# Reshaping a minibinder against futalosine hydrolase

Our target was futalosine hydrolase, or possibly one domain of it: MRPLLMVATPGEAQHLRGLGVSVRVSGIGAVNAALATADAVREERPDLVVSVGIGGAYPSSGLTFGDVAFSSEMIYATLGAMGGEGGQEFLDLAALGFELVDGLHNRLPAWDGAREWTRRAQGVLGEVNARAVLGPILTVDTVTGTASGADILERRFPGALVEGMEGSAVAHAARRLGVPALEIRSVSNPVGPRDRAAWRISEALTSLTVALQTVLRN

We began with this 69-residue minibinder: MSFEIKVENGKIAVTVKNKQVLKTLEKFAKLYEEEIKAKAKSEEEYLKNLEKAAEFLKKVAKVFLKLAE

Computed backbone of the complex, before any changes:
Amino acid sequence: MRPLLMVATPGEAQHLRGLGVSVRVSGIGAVNAALATADAVREERPDLVVSVGIGGAYPSSGLTFGDVAFSSEMIYATLGAMGGEGGQEFLDLAALGFELVDGLHNRLPAWDGAREWTRRAQGVLGEVNARAVLGPILTVDTVTGTASGADILERRFPGALVEGMEGSAVAHAARRLGVPALEIRSVSNPVGPRDRAAWRISEALTSLTVALQTVLRN
Amino acid sequence: MSFEIKVENGKIAVTVKNKQVLKTLEKFAKLYEEEIKAKAKSEEEYLKNLEKAAEFLKKVAKVFLKLAE
């Protein structure tokens, strides 16, 4: 298997280049991620595209700093409309009658190997007091900055583990070109009110590297 | 597998024979130093948190040495 790692920033990428797999920097956000992924897939013809990075954990996920989320699916959390009675109901693409790709709407299934990779990563992450958990990962265009915003998203997408800004776009581009995708994010902060002093980026990047080193060695 | 990780002169010092593992651990040590320094309110807090980071890095070293086998 020949995986391609897509990562948003050079700062994240520099810690991943020693893994012996291709690493591409996309830039922040869905448009950059989709464009860069499409280019990289056409150029390199990978067997799997993996969107990787740090992210914020939703309170109900039970995840904390250094834990690693593996996607069961990537969800475009912001594609939809506000409507219904009084204009306060979020209507996703399925409710609106729009298809995104291959008959799918907001939810893009992850590569079938995600469950196995999660189990393998947990076997090693436990040695650094971290967890690996499989579940939905949200893609947002605006980082969730309030407790009420986090609560709304958790109610809309039950089981959401973490959020990032790229994963669904990476998966979308890969799927358009016939390549499966997965998203892996380590937790650097809680979702909600921003307190950058509480962020643990270095621990998250360490756990991410441990997880990737483990699962990419097969 | 032997390695040594300790706090010396306000930095995390890493010694390990495997060159690849050494490079990886030194990159993380520098990252911990930078983040802790940016957040520390005092030299005492900086050194205390740096000791904690060094202890965490020892666990990471054991994992990376196993994966290199």

Picture the site as a target helix running through Ser202, Thr206 and Gln213, flanked by His15 on one side and Val124, Glu127 and Val128 on the other. The binder laid two helices across it.

All structures and outcomes here were computed, not measured, and real binding may differ. Each design was made from the best so far, which I'll call the template.

## Glutamine 20 to serine, leucine 31 to alanine, lysine 59 to isoleucine, leucine 67 to tyrosine

Leu31 rested against the target's His15, Ser202 and Leu205, and Leu67 against Gln213, while Gln20 and Lys59 only grazed the surface. This design scored far below the template. Ile59 and Tyr67 found target valines, but Ala31 made only a backbone hydrogen bond, and binder Tyr32 lost its bond to Thr206. No single substitution could be blamed.

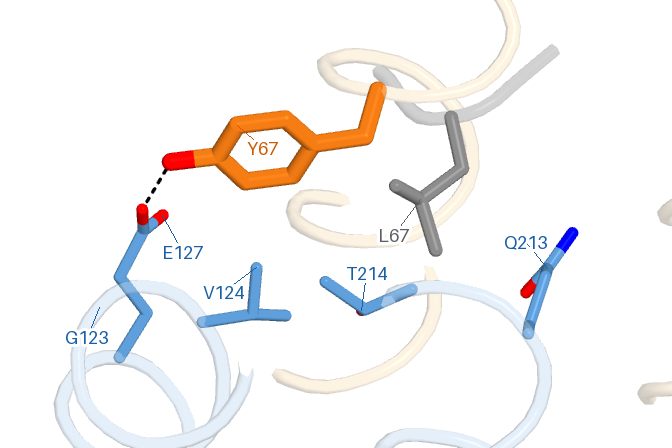
Leucine 67 (gray) to tyrosine (orange) is shown with target Val124 and Gln213 (blue). In every panel, a dashed line is a polar contact in that particular model; only those that persist from model to model count as bonds in the text.

## Phenylalanine 28 to histidine

Phe28 lay on the target's Leu205, Thr206 and Thr209. Histidine outperformed it in silico and entered the template. The smaller ring hydrogen-bonded to Thr206, suggesting that this hydroxyl preferred a polar partner.

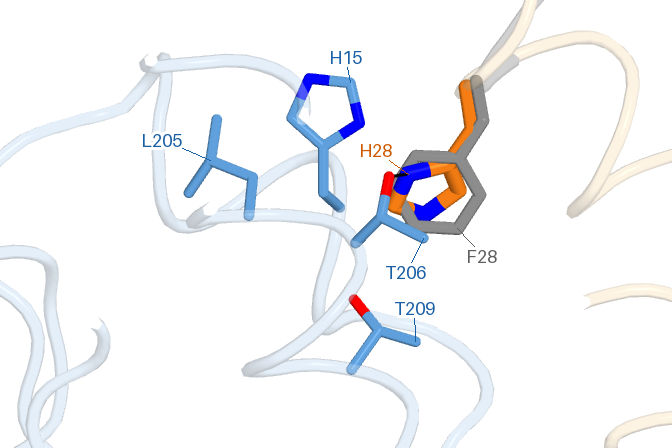
Phenylalanine 28 to histidine appears beside target Thr206 and Thr209.

## Leucine 67 to lysine

Near the binder's end, Leu67 touched target Gln213. Lysine's predicted effect was negative. It kept that contact, so the contacts offered no explanation.

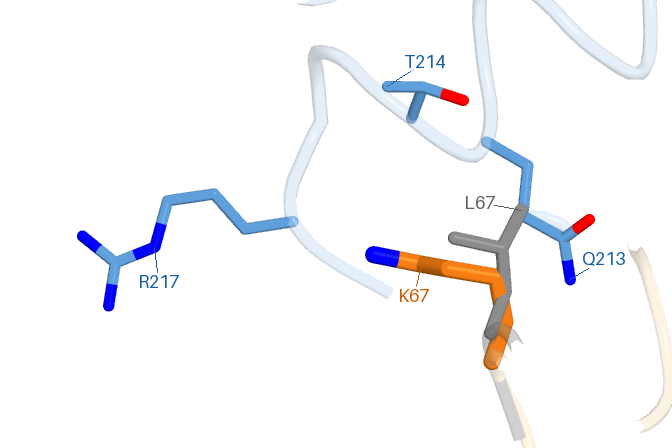
Leucine 67 to lysine is drawn with target Gln213 and Arg217.

## Phenylalanine 64 to aspartate

From the second helix, Phe64 covered the target's Thr209, Val210 and Gln213. The aspartate design was far less likely to bind, by the model. Asp64 held no stable contact and the binder shifted, probably because a short, charged side chain was costly to bury there.

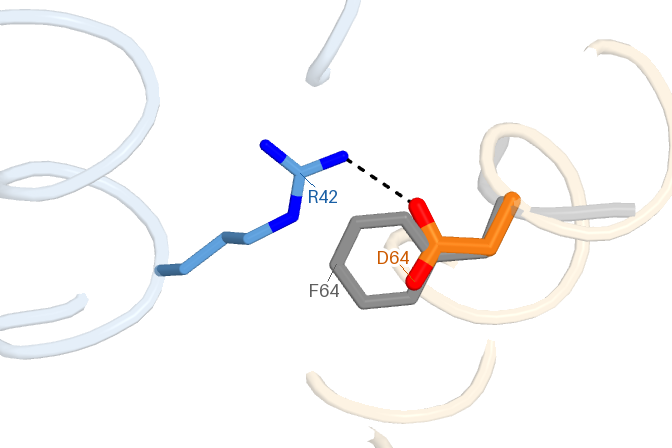
Phenylalanine 64 to aspartate is shown with target Arg42, the old binder overlaid on the new pose.

## Valine 63 to leucine, phenylalanine 64 to tyrosine, lysine 66 to proline, leucine 67 to glutamine

This stretch met the target's Val124, Thr209, Val210 and Gln213, with Lys66 forming a salt bridge to Glu127. The combination was predicted to be very damaging. Leu63 added Val210 and Gln67 moved to Arg217, but Tyr64 retained only Gln213 and the salt bridge vanished. Proline may also have disturbed the helix.

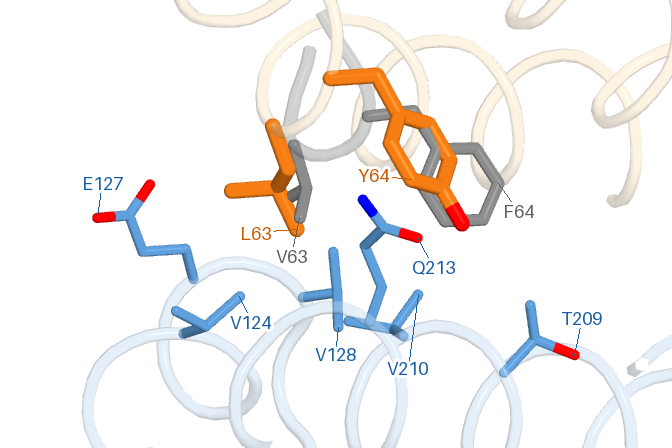
Valine 63 to leucine and phenylalanine 64 to tyrosine appear with target Val124, Val210 and Gln213.

## Tyrosine 32 to phenylalanine

Tyr32 leaned on the target's Ser202 and Glu203. Removing its hydroxyl gave a design that scored above the template and replaced it. Phe32 had the same neighbors, leaving the gain unexplained by contacts.

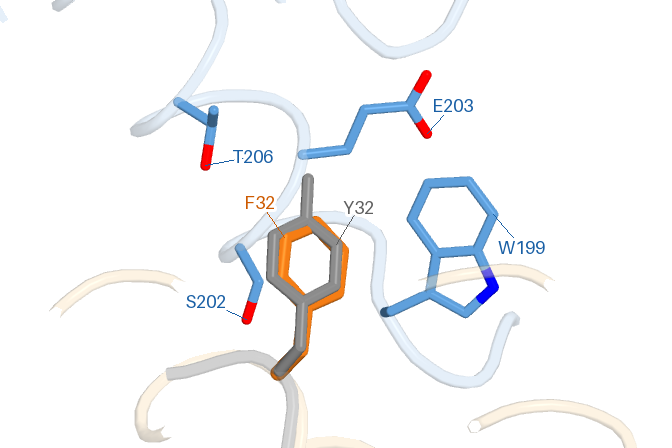
Tyrosine 32 to phenylalanine is shown beside target Ser202 and Glu203.

## Asparagine 9 to glycine, lysine 27 to arginine, leucine 31 to serine, phenylalanine 64 to leucine

Asn9 sat in a loop off the interface. Lys27 bonded to the target's Gln14 backbone, Leu31 touched His15, Ser202 and Leu205, and Phe64 met Thr209, Val210 and Gln213. The set was predicted to be advantageous, and all four were carried forward.

Arg27 now also reached the backbone of target Arg17, Ser31 hydrogen-bonded to His15 and Ser202, and binder His28 bonded to the His15 backbone. Leu64 kept only Gln213. The richer polar network plausibly drove the shared gain.

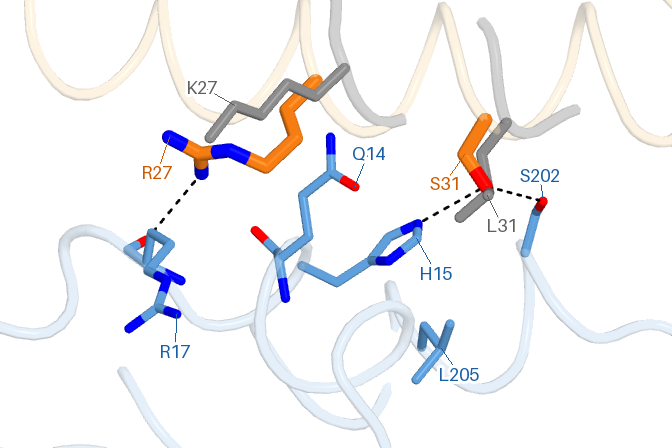
Leucine 31 to serine and lysine 27 to arginine appear with target Gln14, His15, Arg17 and Ser202.

## Lysine 59 to phenylalanine

Lys59 lay against target Val128. Phenylalanine underperformed in silico. It touched that same valine, and the contacts gave no clear reason for the drop.

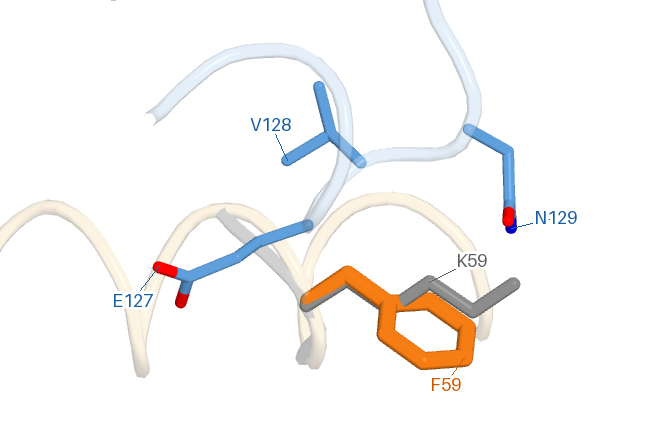
Lysine 59 to phenylalanine is drawn beside target Val128.

## Phenylalanine 32 to arginine

Phe32 sat on the target's Ser202 and Glu203. Arginine made binding less likely, by the model. It formed no salt bridge with Glu203, touching only Ser202, and binder Ser31 lost its bonds to that serine. The long, charged chain apparently unsettled its neighbors.

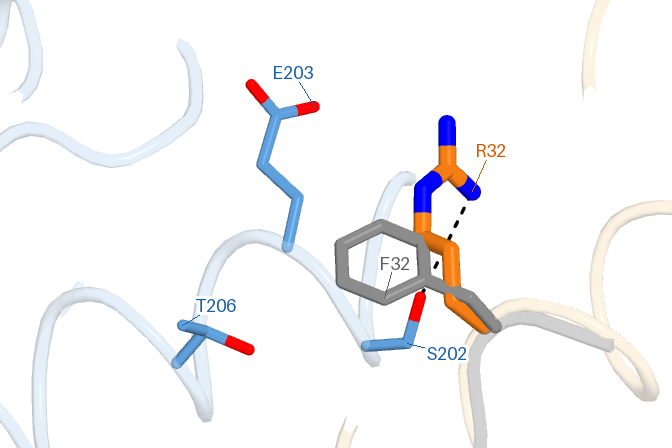
Phenylalanine 32 to arginine appears with target Ser202 and Glu203.

## Arginine 27 to lysine, histidine 28 to leucine, serine 31 to leucine, glutamate 69 to glutamine

The first three residues hydrogen-bonded around the target's His15, Ser202 and Thr206, while Glu69 brushed Arg217. The predicted effect was strongly negative. Lys27 hardly reached the target, Gln69 lost touch, and the leucines packed without side-chain hydrogen bonds. Dismantling the polar network was the likely cost.

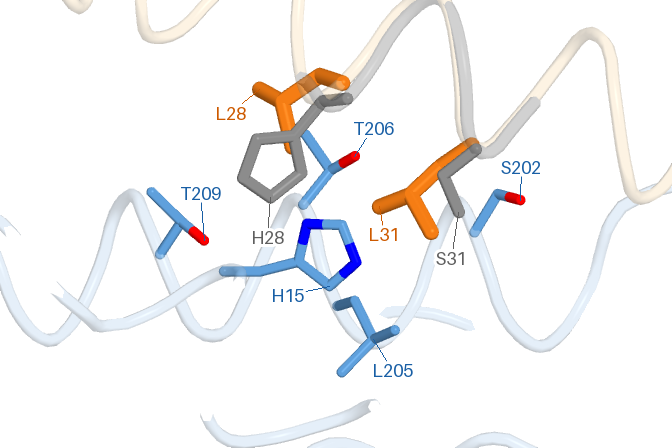
Histidine 28 to leucine and serine 31 to leucine are shown with target His15, Ser202 and Thr206.

## Arginine 27 to lysine

Arg27 lay along the target's Gln14, His15 and Arg17. Lysine alone was predicted to be tolerated, scoring about level, and the template kept arginine. The bonds to the Gln14 and Arg17 backbones survived, so either long, positive donor seemed adequate.

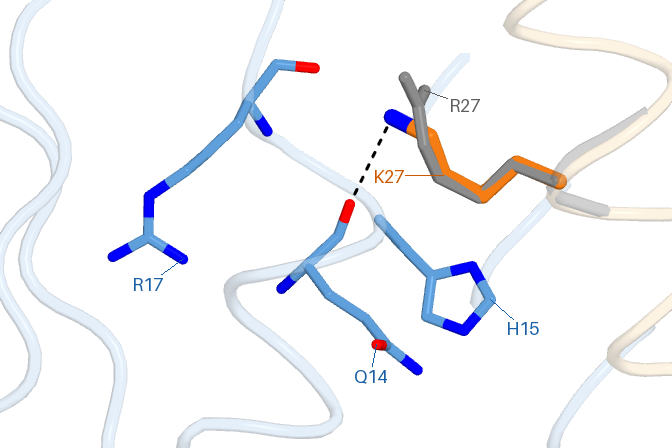
Arginine 27 to lysine appears beside target Gln14, His15 and Arg17.

## Leucine 67 to tryptophan

By now Leu67 contacted the target's Gln213, Thr214 and Arg217. Tryptophan scored below it. The ring reached Val124, but both it and binder Leu64 lost Gln213, perhaps through crowding.

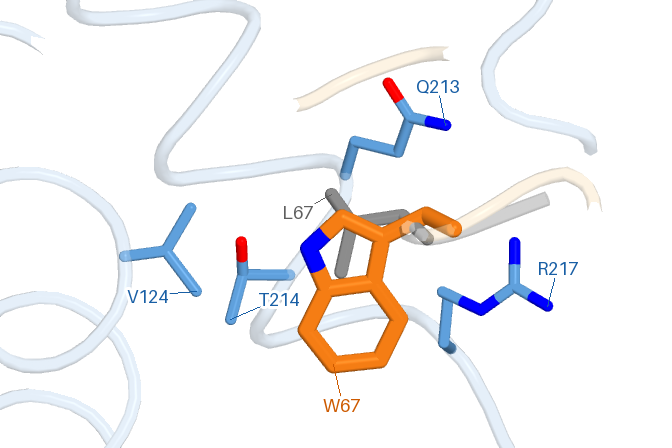
Leucine 67 to tryptophan is drawn with target Val124, Gln213 and Arg217.

## Glutamine 20 to glutamate

Gln20 hydrogen-bonded to the backbone of target Gly18. The predicted effect was neutral, and the template stood. Glu20 made no lasting contact, suggesting that this peripheral bond was dispensable.

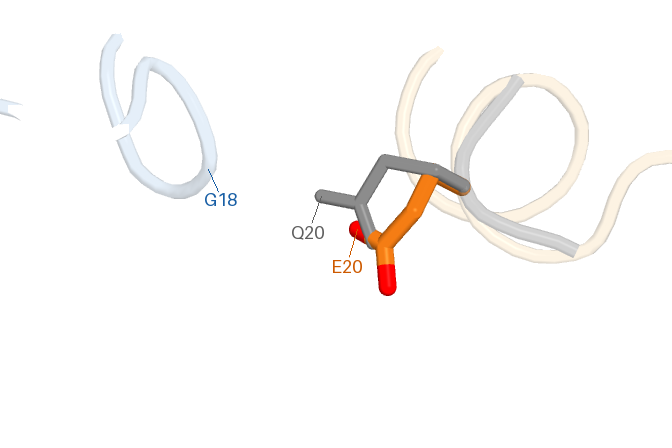
Glutamine 20 to glutamate is shown near target Gly18.

## Lysine 48 to arginine

Lys48, on the second helix, had no regular target partner. This design scored about even with the template and was not adopted. Arg48 also stayed clear, as one might expect off the interface.

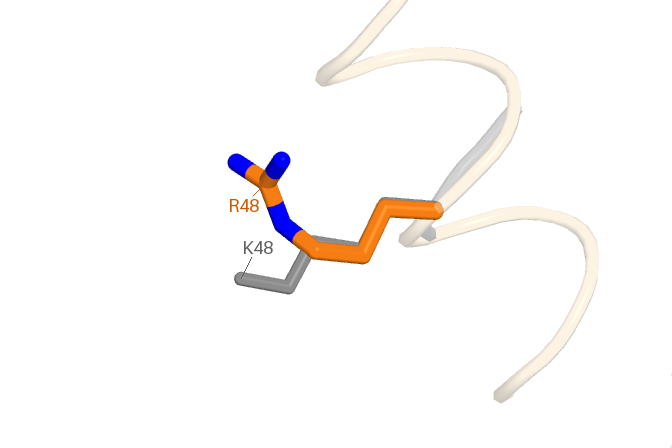
Lysine 48 to arginine appears with no target residue nearby.

## Lysine 23 to glutamate

Lys23, on the first helix, likewise lacked a partner. Reversing its charge made little difference in silico, and the template remained. Glu23 found no partner either, which probably explained the indifference.

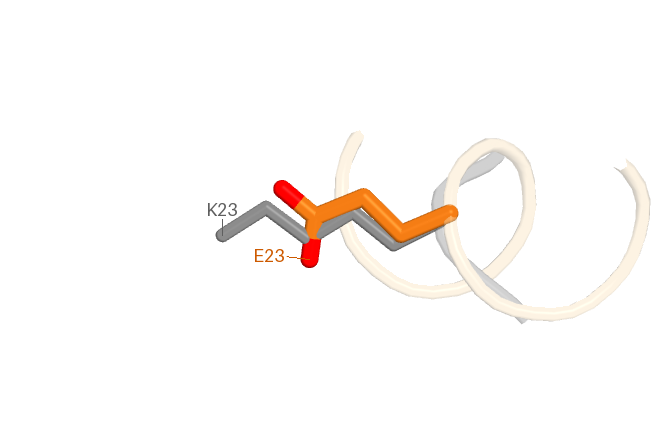
Lysine 23 to glutamate is shown with no target residue in range.

## Valine 14 to isoleucine, arginine 27 to lysine, serine 31 to leucine, lysine 66 to arginine

Binder Val14 lay in a strand off the interface. Arg27 held the target's Gln14 and Arg17, Ser31 bridged His15 and Ser202, and Lys66 paired with Glu127. This design greatly underperformed in silico.

Arg66 preserved the salt bridge, but Leu31 lacked serine's side-chain bonds and Lys27 merely skimmed the target. Since lysine alone had been tolerated, suspicion fell on Leu31, though it was never tested separately.

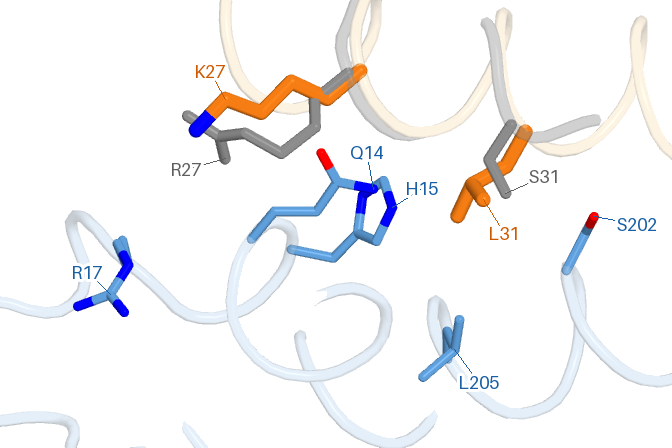
Serine 31 to leucine and arginine 27 to lysine appear with target Gln14, His15 and Ser202.

## Histidine 28 to tyrosine

His28 hydrogen-bonded to the target's Thr206, Thr209 and His15 backbone. Tyrosine was predicted to be damaging. It touched the same residues without those bonds, and binder Ser31 lost His15. Histidine's size and nitrogen placement seemed to matter more than simply having a ring.

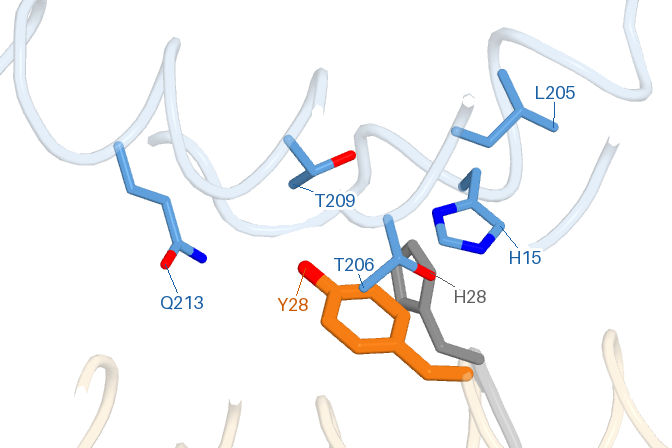
Histidine 28 to tyrosine is drawn with target His15, Thr206 and Thr209.

## Arginine 27 to phenylalanine, glutamate 35 to isoleucine, lysine 66 to arginine, glutamate 69 to proline

Glu35 bonded to the target's Ile201 and Ser202 backbones and the Ser202 hydroxyl. Arg27 held Gln14 and Arg17, Lys66 paired with Glu127, and Glu69 grazed Arg217. The design scored far below the template.

Arg66 kept the bridge and Pro69 made no contact. Phe27 rested on target His15, and Ile35 on Ala198 and Trp199, probably poor compensation for their lost hydrogen bonds.

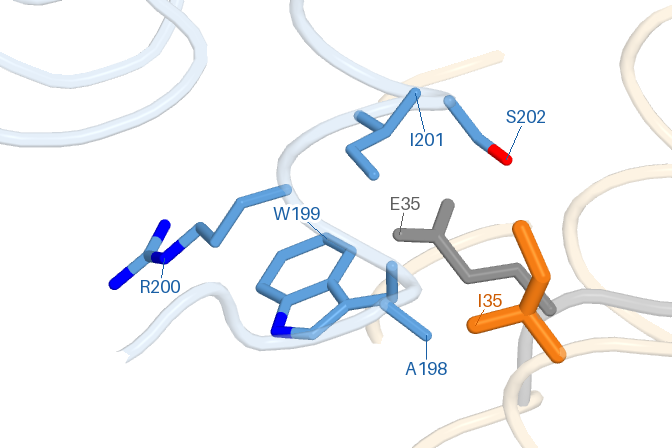
Glutamate 35 to isoleucine appears with target Trp199, Ile201 and Ser202.

## What this target wanted

The best design carried asparagine 9 to glycine, lysine 27 to arginine, phenylalanine 28 to histidine, leucine 31 to serine, tyrosine 32 to phenylalanine and phenylalanine 64 to leucine. By the model, it was far more likely to bind than the start, with a confidently predicted interface.

Its sequence was: MSFEIKVEGGKIAVTVKNKQVLKTLERHAKSFEEEIKAKAKSEEEYLKNLEKAAEFLKKVAKVLLKLAE

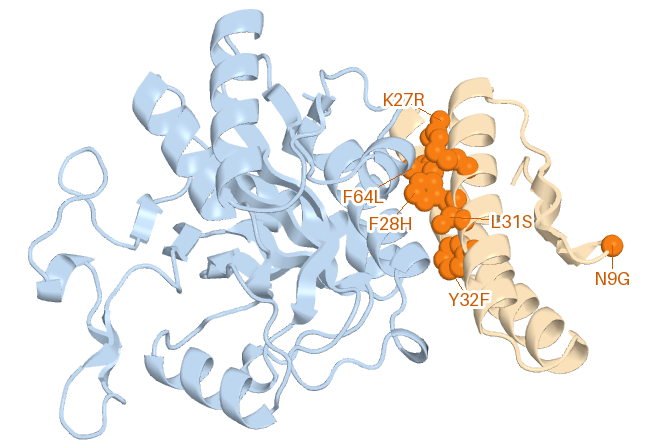
The final complex shows the target in pale blue, the binder in pale orange and the changed side chains as orange spheres.

So what should you take away? On the binder's first helix, the predictions favored well-placed hydrogen bonds: histidine at 28 for the target's threonines, and arginine or lysine at 27 for its exposed backbone. Serine at 31 and glutamate at 35, both engaging target Ser202, were supported only by grouped substitutions. Beside them, position 32 did best as phenylalanine.

On the second helix, the favored design used hydrophobic Phe56, Val60, Val63, Leu64 and Leu67, edged by Lys59 and a positive charge at 66 facing target Glu127. Binder Lys39, Phe56 and Val60 made contacts but were never varied, while positions 20, 23 and 48 tolerated the changes tried.

Above all, the predictions argued against aspartate at 64 and against trading the first helix's polar network for greasy side chains. They also disfavored arginine at 32, lysine at 67, and large aromatic rings at 28, 59 and 67.